# Designing a nanobody against a Sphingobacterium dockerin domain-containing protein

Our target is a dockerin domain-containing protein from Sphingobacterium, possibly just one domain of it.

Target sequence: MATQWYSFTGGNPADSNNYTAVGGTAPTCSSPTQQLCAIFTDNDVNGDADLNLIALEMVQALQSQANTTNVILKRR

Starting nanobody, numbered sequentially along the chain: QVQLVESGGGSAQPGGSLRLSCAVSGSLSDLAAVGWFRQAPGKQRELVARIYAIGNPTNYADSVKGRFTISRDNGWNTVYLQSNSLKPEDSAVYYCNVYTISLRTWRLNNYWGQGTQVTVSS

Predicted structure:
Amino acid sequence: MATQWYSFTGGNPADSNNYTAVGGTAPTCSSPTQQLCAIFTDNDVNGDADLNLIALEMVQALQSQANTTNVILKRR
Amino acid sequence: QVQLVESGGGSAQPGGSLRLSCAVSGSLSDLAAVGWFRQAPGKQRELVARIYAIGNPTNYADSVKGRFTISRDNGWNTVYLQSNSLKPEDSAVYYCNVYTISLRTWRLNNYWGQGTQVTVSS
């Protein structure tokens, strides 16, 4: 039931296996905002990050090269 | 504000069926998904099935795949869980859940019903 932060661990960002749950506190992500670092979303049916809930916000953040409420970016 | 009322729970024999309903009222302008969760005594609440607003894809927990079907009416005012081939392991309180996310601010909200009990005898 918990919406939580997931750190992106590299690889294909559309693969929920490339995210690791890190709890209620956002991880530290280095400036500047250039690539995916972490997302705040619910568990999916497999216990992994639910990417279907957050995909539009991920696109917006990456297009803008700026953090959004639930998507944090990091330097390359 | 969104209000959710579950119905359709009750007792079933193994192999039986129940159809759960979730009446949804209130504002659904930022609807992202509707799901069914369940919680058995002493266990954590688990996501059973979810249907997403964009494209209406559905996802199911492995434990119910092939037996349960989530569906909705055209207006998202009623969401269903058709629960077939019931097993004693399916006994739990079932909760309807609405997940919203603002496309303007990305604010997340979760709304929950009071739950409906499903009991499958052994």
């Amino acid at each position: 039931m918990a919406t939580q932060w997931y750190s992106f661990t590299g690889g294909n960002p559309a693969d929920s296996n490339n995210y690791t749950a890190v709890g209620g506190t956002a991880p530290t992500c280095s400036s500047p905002t250039q690539q995916l670092c972490a997302i705040f979303t619910d568990n999916d049916v497999n216990g992994d990050a639910d990417l279907n809930l957050i995909a539009l916000e991920m696109v917006q953040a990456l297009q803008s090269q700026a953090n959004t409420t639930n998507v944090i970016l990091k330097r390359r | 504000q969104v209000q959710l009322v579950e119905s359709g729970g009750g007792s079933a024999q193994p192999g039986g069926s129940l159809r759960l309903s979730c009446a949804v009222s209130g504002s659904l302008s930022d609807l992202a998904a509707v799901g069914w969760f369940r919680q058995a005594p002493g266990k954590q609440r688990e996501l059973v099935a979810r249907i997403y607003a964009i494209g209406n894809p559905t996802n199911y927990a492995d434990s119910v795949k092939g037996r349960f079907t989530i569906s909705r009416d055209n207006g998202w005012n009623t969401v269903y869980l058709q629960s077939n081939s019931l097993k004693p392991e399916d006994s739990a309180v079932y909760y309807c859940n609405v997940y919203t996310i603002s496309l303007r601010t990305w604010r997340l909200n979760n709304y929950w019903g009071q739950g409906t009990q499903v009991t499958v005898s052994s």

Every structure and binding outcome here is a computed prediction, not a measurement.

## Round 1: I54L and I101Q

We begin with the binder's Ile54, in CDR2, which rests against target Leu56, and its Ile101, in CDR3, which only grazes target Leu53, Ile54, Glu57 and Asn70. With I54L and I101Q, the binder should bind more avidly than the starting design.

Leu54 keeps the hydrophobic contact, and Gln101 hydrogen-bonds to target Glu57. An amide suits a carboxylate, so that bond may explain the gain, though we cannot separate the changes. Both stay, and this becomes the reference, our best design so far.

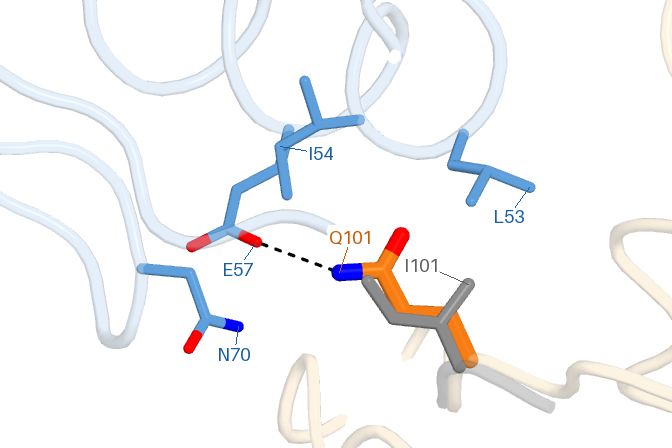
I101Q beside target Leu53, Ile54, Glu57 and Asn70, with the old side chain gray, the new one orange and the target's residues blue. Throughout, dashed lines are the polar contacts of just the one model drawn; a bond that most other predictions lack is treated as absent in the text.

## Round 2: T105G

The binder's Thr105, in CDR3, makes a backbone hydrogen bond to target Thr69. With T105G, the binder may well hold the target less avidly than the reference.

The bond survives, so the contacts don't explain the loss. Perhaps glycine leaves the loop too flexible. We keep threonine.

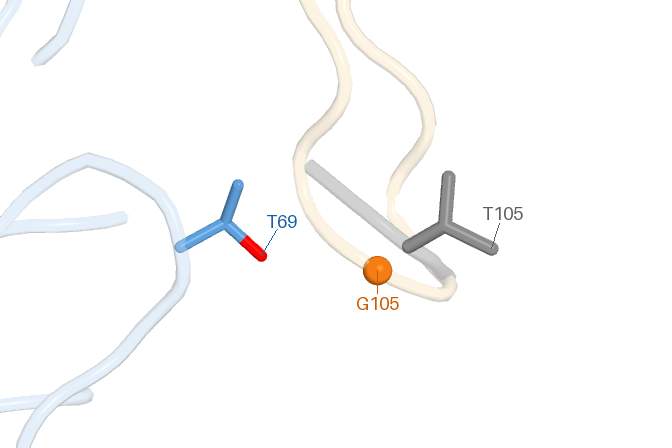
T105G beside target Thr69.

## Round 3: L54I and Q101Y

Now L54I restores the binder's original residue against target Leu56, while Q101Y replaces the glutamine bonded to target Glu57. The pair greatly weakens predicted affinity.

Ile54 still meets Leu56, and Tyr101 lies against Glu57, bonding to its backbone. The binder's Tyr99 gains a hydrogen bond to target Asp42, but its Trp106 loses target Leu56, and its Leu108 trades target Phe40 and Asn70 for Leu53. The bulky ring may be displacing CDR3. Neither change stays.

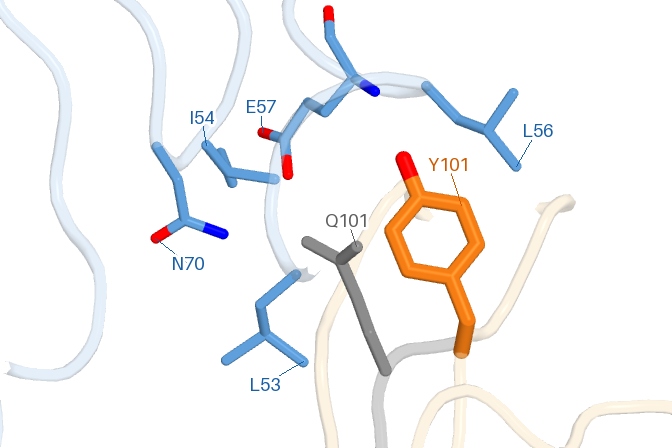
Q101Y among target Leu53, Ile54, Leu56, Glu57 and Asn70.

## Round 4: L108I

The binder's Leu108, in CDR3, sits against target Phe40 and Asn70. With L108I, predicted affinity goes up.

Yet Ile108 only brushes those residues, so contacts alone offer no explanation. Its branching near the backbone may help hold the loop in shape. L108I joins the reference.

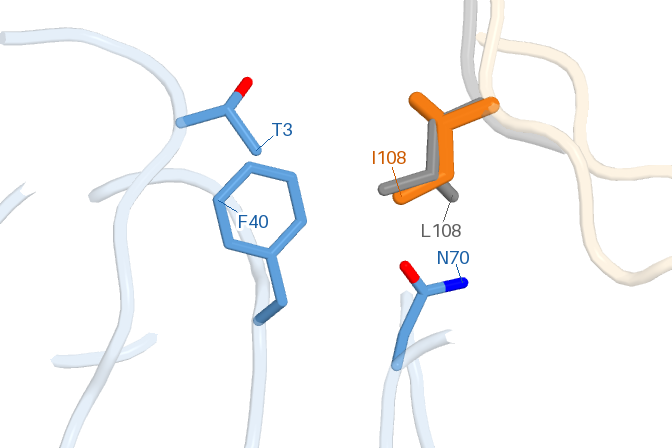
L108I near target Thr3, Phe40 and Asn70.

## Round 5: L54I and I108P

We take L54I again, opposite target Leu56, with I108P, where the binder lightly touches target Phe40 and Asn70. The computed result is much weaker binding.

Ile54 holds its contact, while Pro108 just grazes Asn70. The binder's Arg45 gains a backbone-to-backbone hydrogen bond with target Met1, but its Leu47 loses target Asp44 and its Tyr99 loses target Asp42. Proline may distort the loop and shift the whole binder. The reference stands.

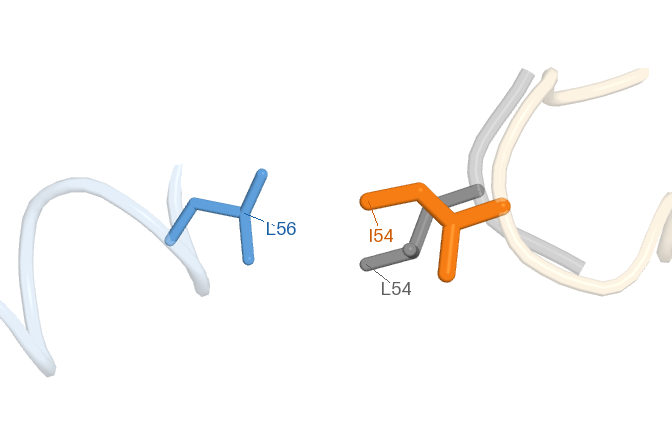
L54I beside target Leu56.

## Round 6: Q101R and I108L

Q101R offers a positive charge where the binder's glutamine bonds to target Glu57, and I108L replaces the isoleucine skimming target Phe40 and Asn70. Predicted binding deteriorates.

Arg101 bonds to the backbone of target Leu53 and forms no salt bridge with Glu57. Leu108 regains its closer contacts. Since it also undoes round 4's gain, we cannot blame arginine alone. Both are dropped.

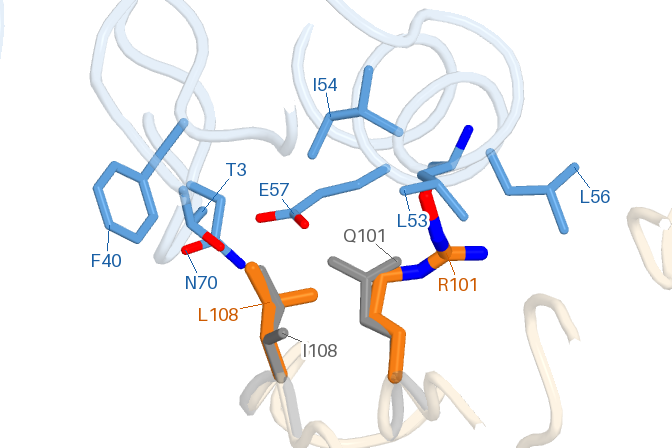
Q101R and I108L with target Thr3, Phe40, Leu53, Ile54, Leu56, Glu57 and Asn70.

## Round 7: Q101K and I108F

At the same binder positions, Q101K puts lysine in place of target Glu57's partner, and I108F brings a ring to the light contact with target Phe40 and Asn70. This binder should bind far less avidly than the reference.

No reliable bound arrangement emerges, leaving us no contacts to read. Lysine may miss the carboxylate, or phenylalanine may be too large. We keep neither.

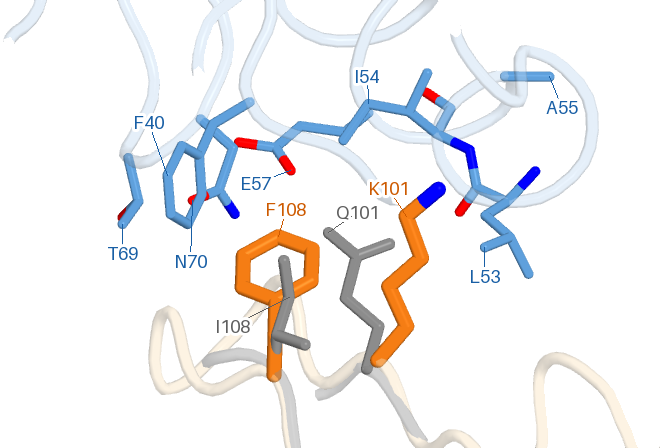
I108F and Q101K laid onto the earlier design's pose, with target Phe40, Leu53, Ile54, Ala55, Glu57, Thr69 and Asn70.

## Round 8: L54N and Q101N

L54N makes the binder's contact with target Leu56 polar, and Q101N shortens the side chain that reaches target Glu57. The binder may well bind much less avidly.

Asn54 leaves Leu56 and barely reaches target Asn52, while Asn101 loses the hydrogen bond, probably for lack of length. The binder's Asn56 now lies against target Asn52 and bonds to it, and its Ala61 meets target Val45, apparently without compensating. The reference is unchanged.

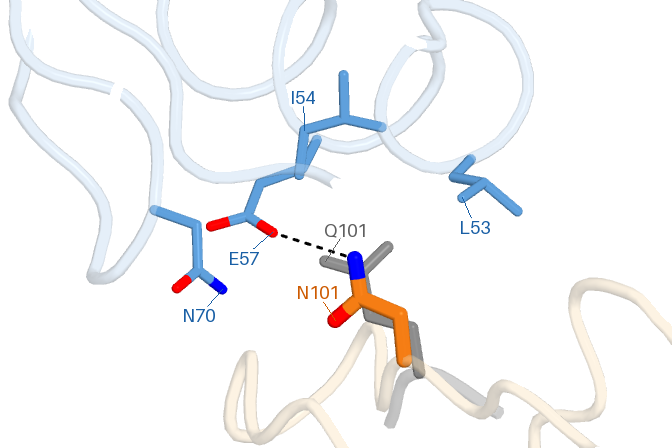
Q101N near target Leu53, Ile54, Glu57 and Asn70.

## Round 9: Y99L and W106K

Next come the CDR3 aromatics. The binder's Tyr99 lies against target Asp42 and Leu53. Its Trp106 spans target Leu56, Glu57, Gln60 and Thr68, with a backbone hydrogen bond to Asn70. Y99L with W106K sharply lowers predicted affinity.

The model cannot place this binder with confidence. A thin, charged lysine is probably a poor substitute for tryptophan's broad face, though Leu99 may contribute too. Both are discarded.

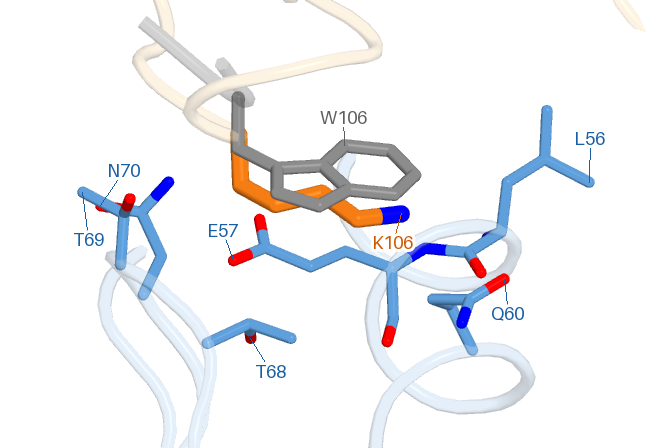
W106K laid onto the earlier design's pose, with target Leu56, Glu57, Gln60, Thr68, Thr69 and Asn70.

## Round 10: T105V

We return to the binder's Thr105, whose backbone bonds to target Thr69. T105V swaps its hydroxyl for a methyl, and predicted affinity falls steeply.

There is no dependable pose. Valine has nearly threonine's shape, so polarity may matter here, perhaps for the loop's conformation. Threonine stays.

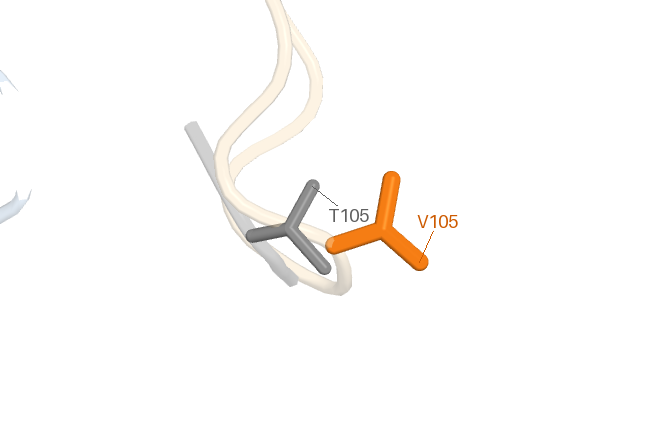
T105V laid onto the earlier design's pose, with no target residue close enough to draw.

## Round 11: Y52F and W106L

The binder's Tyr52, in CDR2, hydrogen-bonds to target Asp50 and nestles against Asp50, Asn52 and Leu53. Y52F removes its hydroxyl, while W106L shrinks the residue covering target Leu56, Glu57, Gln60 and Thr68. Computed binding is far weaker.

The binder's placement becomes uncertain. Losing either the hydroxyl or the large ring could be responsible, and we carry neither change forward.

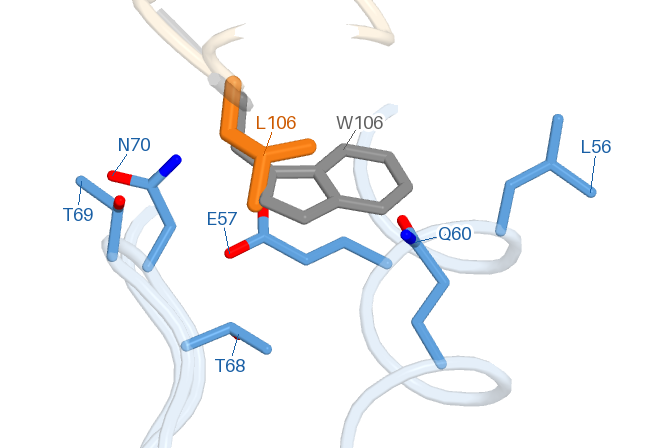
W106L among target Leu56, Glu57, Gln60, Thr68, Thr69 and Asn70.

## Round 12: R50L

The binder's Arg50, in CDR2, forms salt bridges with target Asp42 and Asp50. After R50L, predicted binding deteriorates sharply.

Leu50 hardly touches Asp50, and a new hydrogen bond from the binder's Tyr99 to Asp42 does not make up for it. This single change strongly suggests that the acidic patch wants a positive partner. Arginine stays.

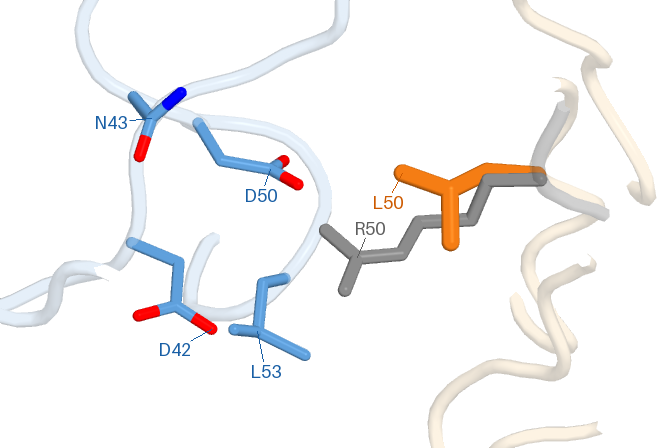
R50L near target Asp42, Asn43, Asp50 and Leu53.

## Round 13: R50G and Y52W

R50G removes the binder's side chain bridging target Asp42 and Asp50, and Y52W enlarges the ring that bonds to Asp50. This binder should bind far less avidly than the reference.

We get no trustworthy complex. Given round 12, losing arginine could be enough, so we learn little about tryptophan. Both changes are set aside.

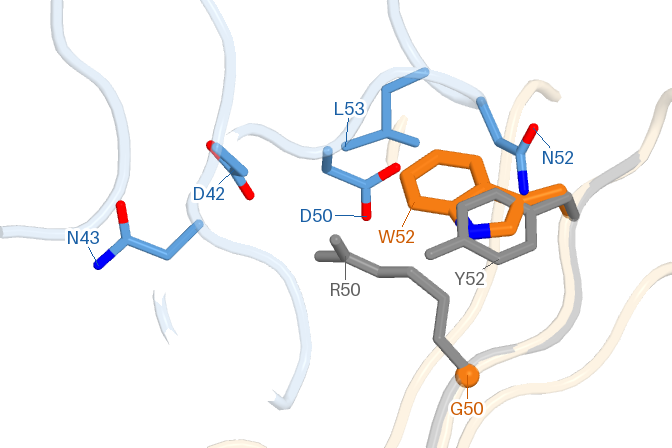
Y52W and R50G laid onto the earlier design's pose, with target Asp42, Asn43, Asp50, Asn52 and Leu53.

## Round 14: Q101P

Q101P replaces the binder's hydrogen-bond donor to target Glu57 with proline. The binder may well bind far less avidly.

No convincing pose is found. The starting isoleucine managed without that bond, so proline's constraint on the backbone is probably part of the trouble. We keep glutamine.

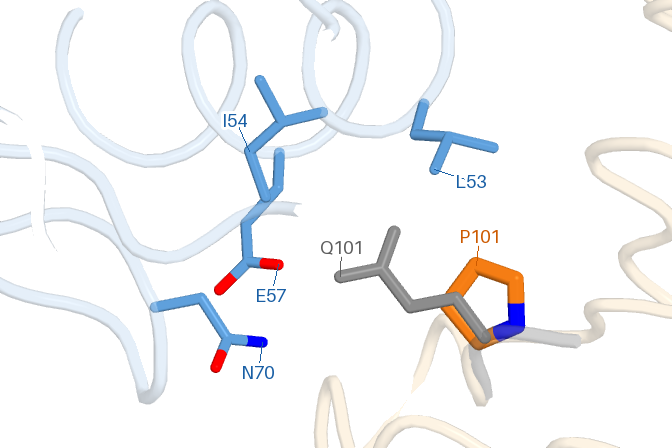
Q101P near target Leu53, Ile54, Glu57 and Asn70.

## Round 15: P57I and Y99R

The binder's Pro57, in CDR2, grazes target Asn52, and its Tyr99 rests on target Asp42 and Leu53. Together, P57I and Y99R improve predicted affinity.

Ile57 remains a glancing contact. Arg99 keeps tyrosine's packing and adds a salt bridge with Asp42. More positive charge at the acidic patch is a plausible reason, although neither change is tested alone. Both enter the reference.

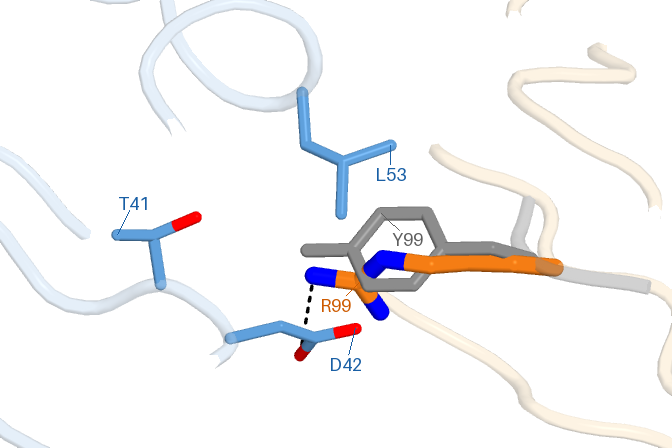
Y99R beside target Thr41, Asp42 and Leu53.

## Round 16: T105N and N109S

T105N alters the binder residue whose backbone bonds to target Thr69, and N109S alters a CDR3 residue with no lasting target contact. Predicted affinity stays about level with the reference.

Asn105 keeps the backbone bond, and Ser109 likewise finds no steady partner. Set beside glycine and valine, this suggests that position 105 prefers a small polar side chain. With no clear gain, the reference stands.

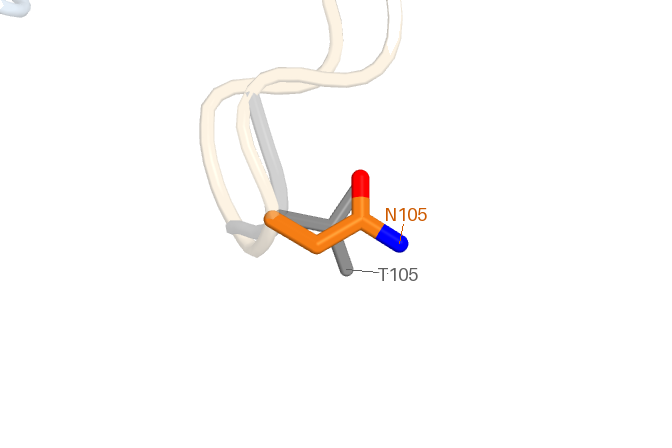
T105N, with no target residue close enough to draw.

## Round 17: Y52H and L54E

Y52H changes the binder's ring that bonds to target Asp50, and L54E puts a charge at its contact with target Leu56. The computed result is much weaker binding.

The binding mode is unresolved. Histidine may fall short of Asp50, and glutamate is a poor match for leucine on an already acidic surface. Neither is kept.

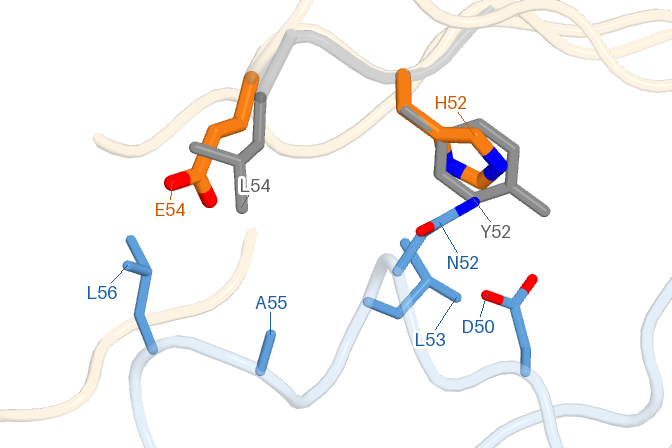
Y52H and L54E laid onto the earlier design's pose, with target Asp50, Asn52, Leu53, Ala55 and Leu56.

## What this target wants

Our best design comes from round 15 and carries I54L, P57I, Y99R, I101Q and L108I. It is predicted to bind far better than the start, with a confidently modelled interface.

Final sequence: QVQLVESGGGSAQPGGSLRLSCAVSGSLSDLAAVGWFRQAPGKQRELVARIYALGNITNYADSVKGRFTISRDNGWNTVYLQSNSLKPEDSAVYYCNVRTQSLRTWRINNYWGQGTQVTVSS

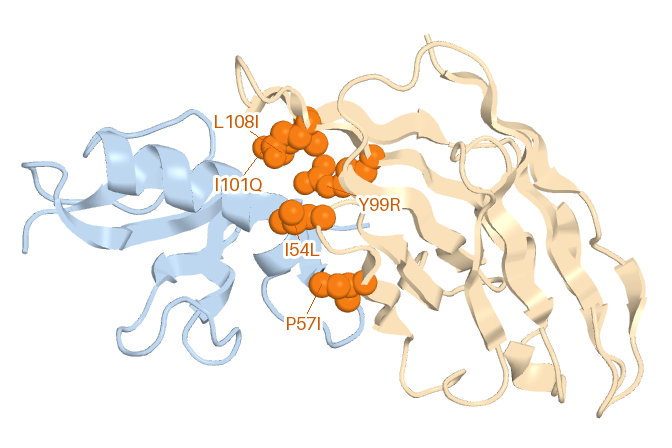
The final complex, with the target pale blue, the binder pale orange and side chains that differ from the start as orange spheres.

The predictions favor positive charge facing target Asp42 and Asp50, from the binder's Arg50 and probably Arg99, with its Tyr52 bonding to Asp50. Along the target's helix, they favor a hydrophobic binder residue such as Leu54 against Leu56, Gln101 reaching Glu57, and the broad ring of Trp106. The evidence for binder positions 52, 54, 99 and 106 comes only from paired changes.

In CDR3, they also favor a small polar residue at 105, where the backbone bonds to target Thr69, and isoleucine over leucine at 108, despite its lighter contact. The binder's Leu47 and Asn59, both against target Val45, complete the interface but are untested.

The predictions argue against removing the binder's Arg50, putting glycine or valine at 105, or putting proline at 101. More tentatively, they disfavor proline or phenylalanine at 108, a polar residue at 54, a smaller one at 106, and bulky or positive residues at 101, even with target Glu57 so close.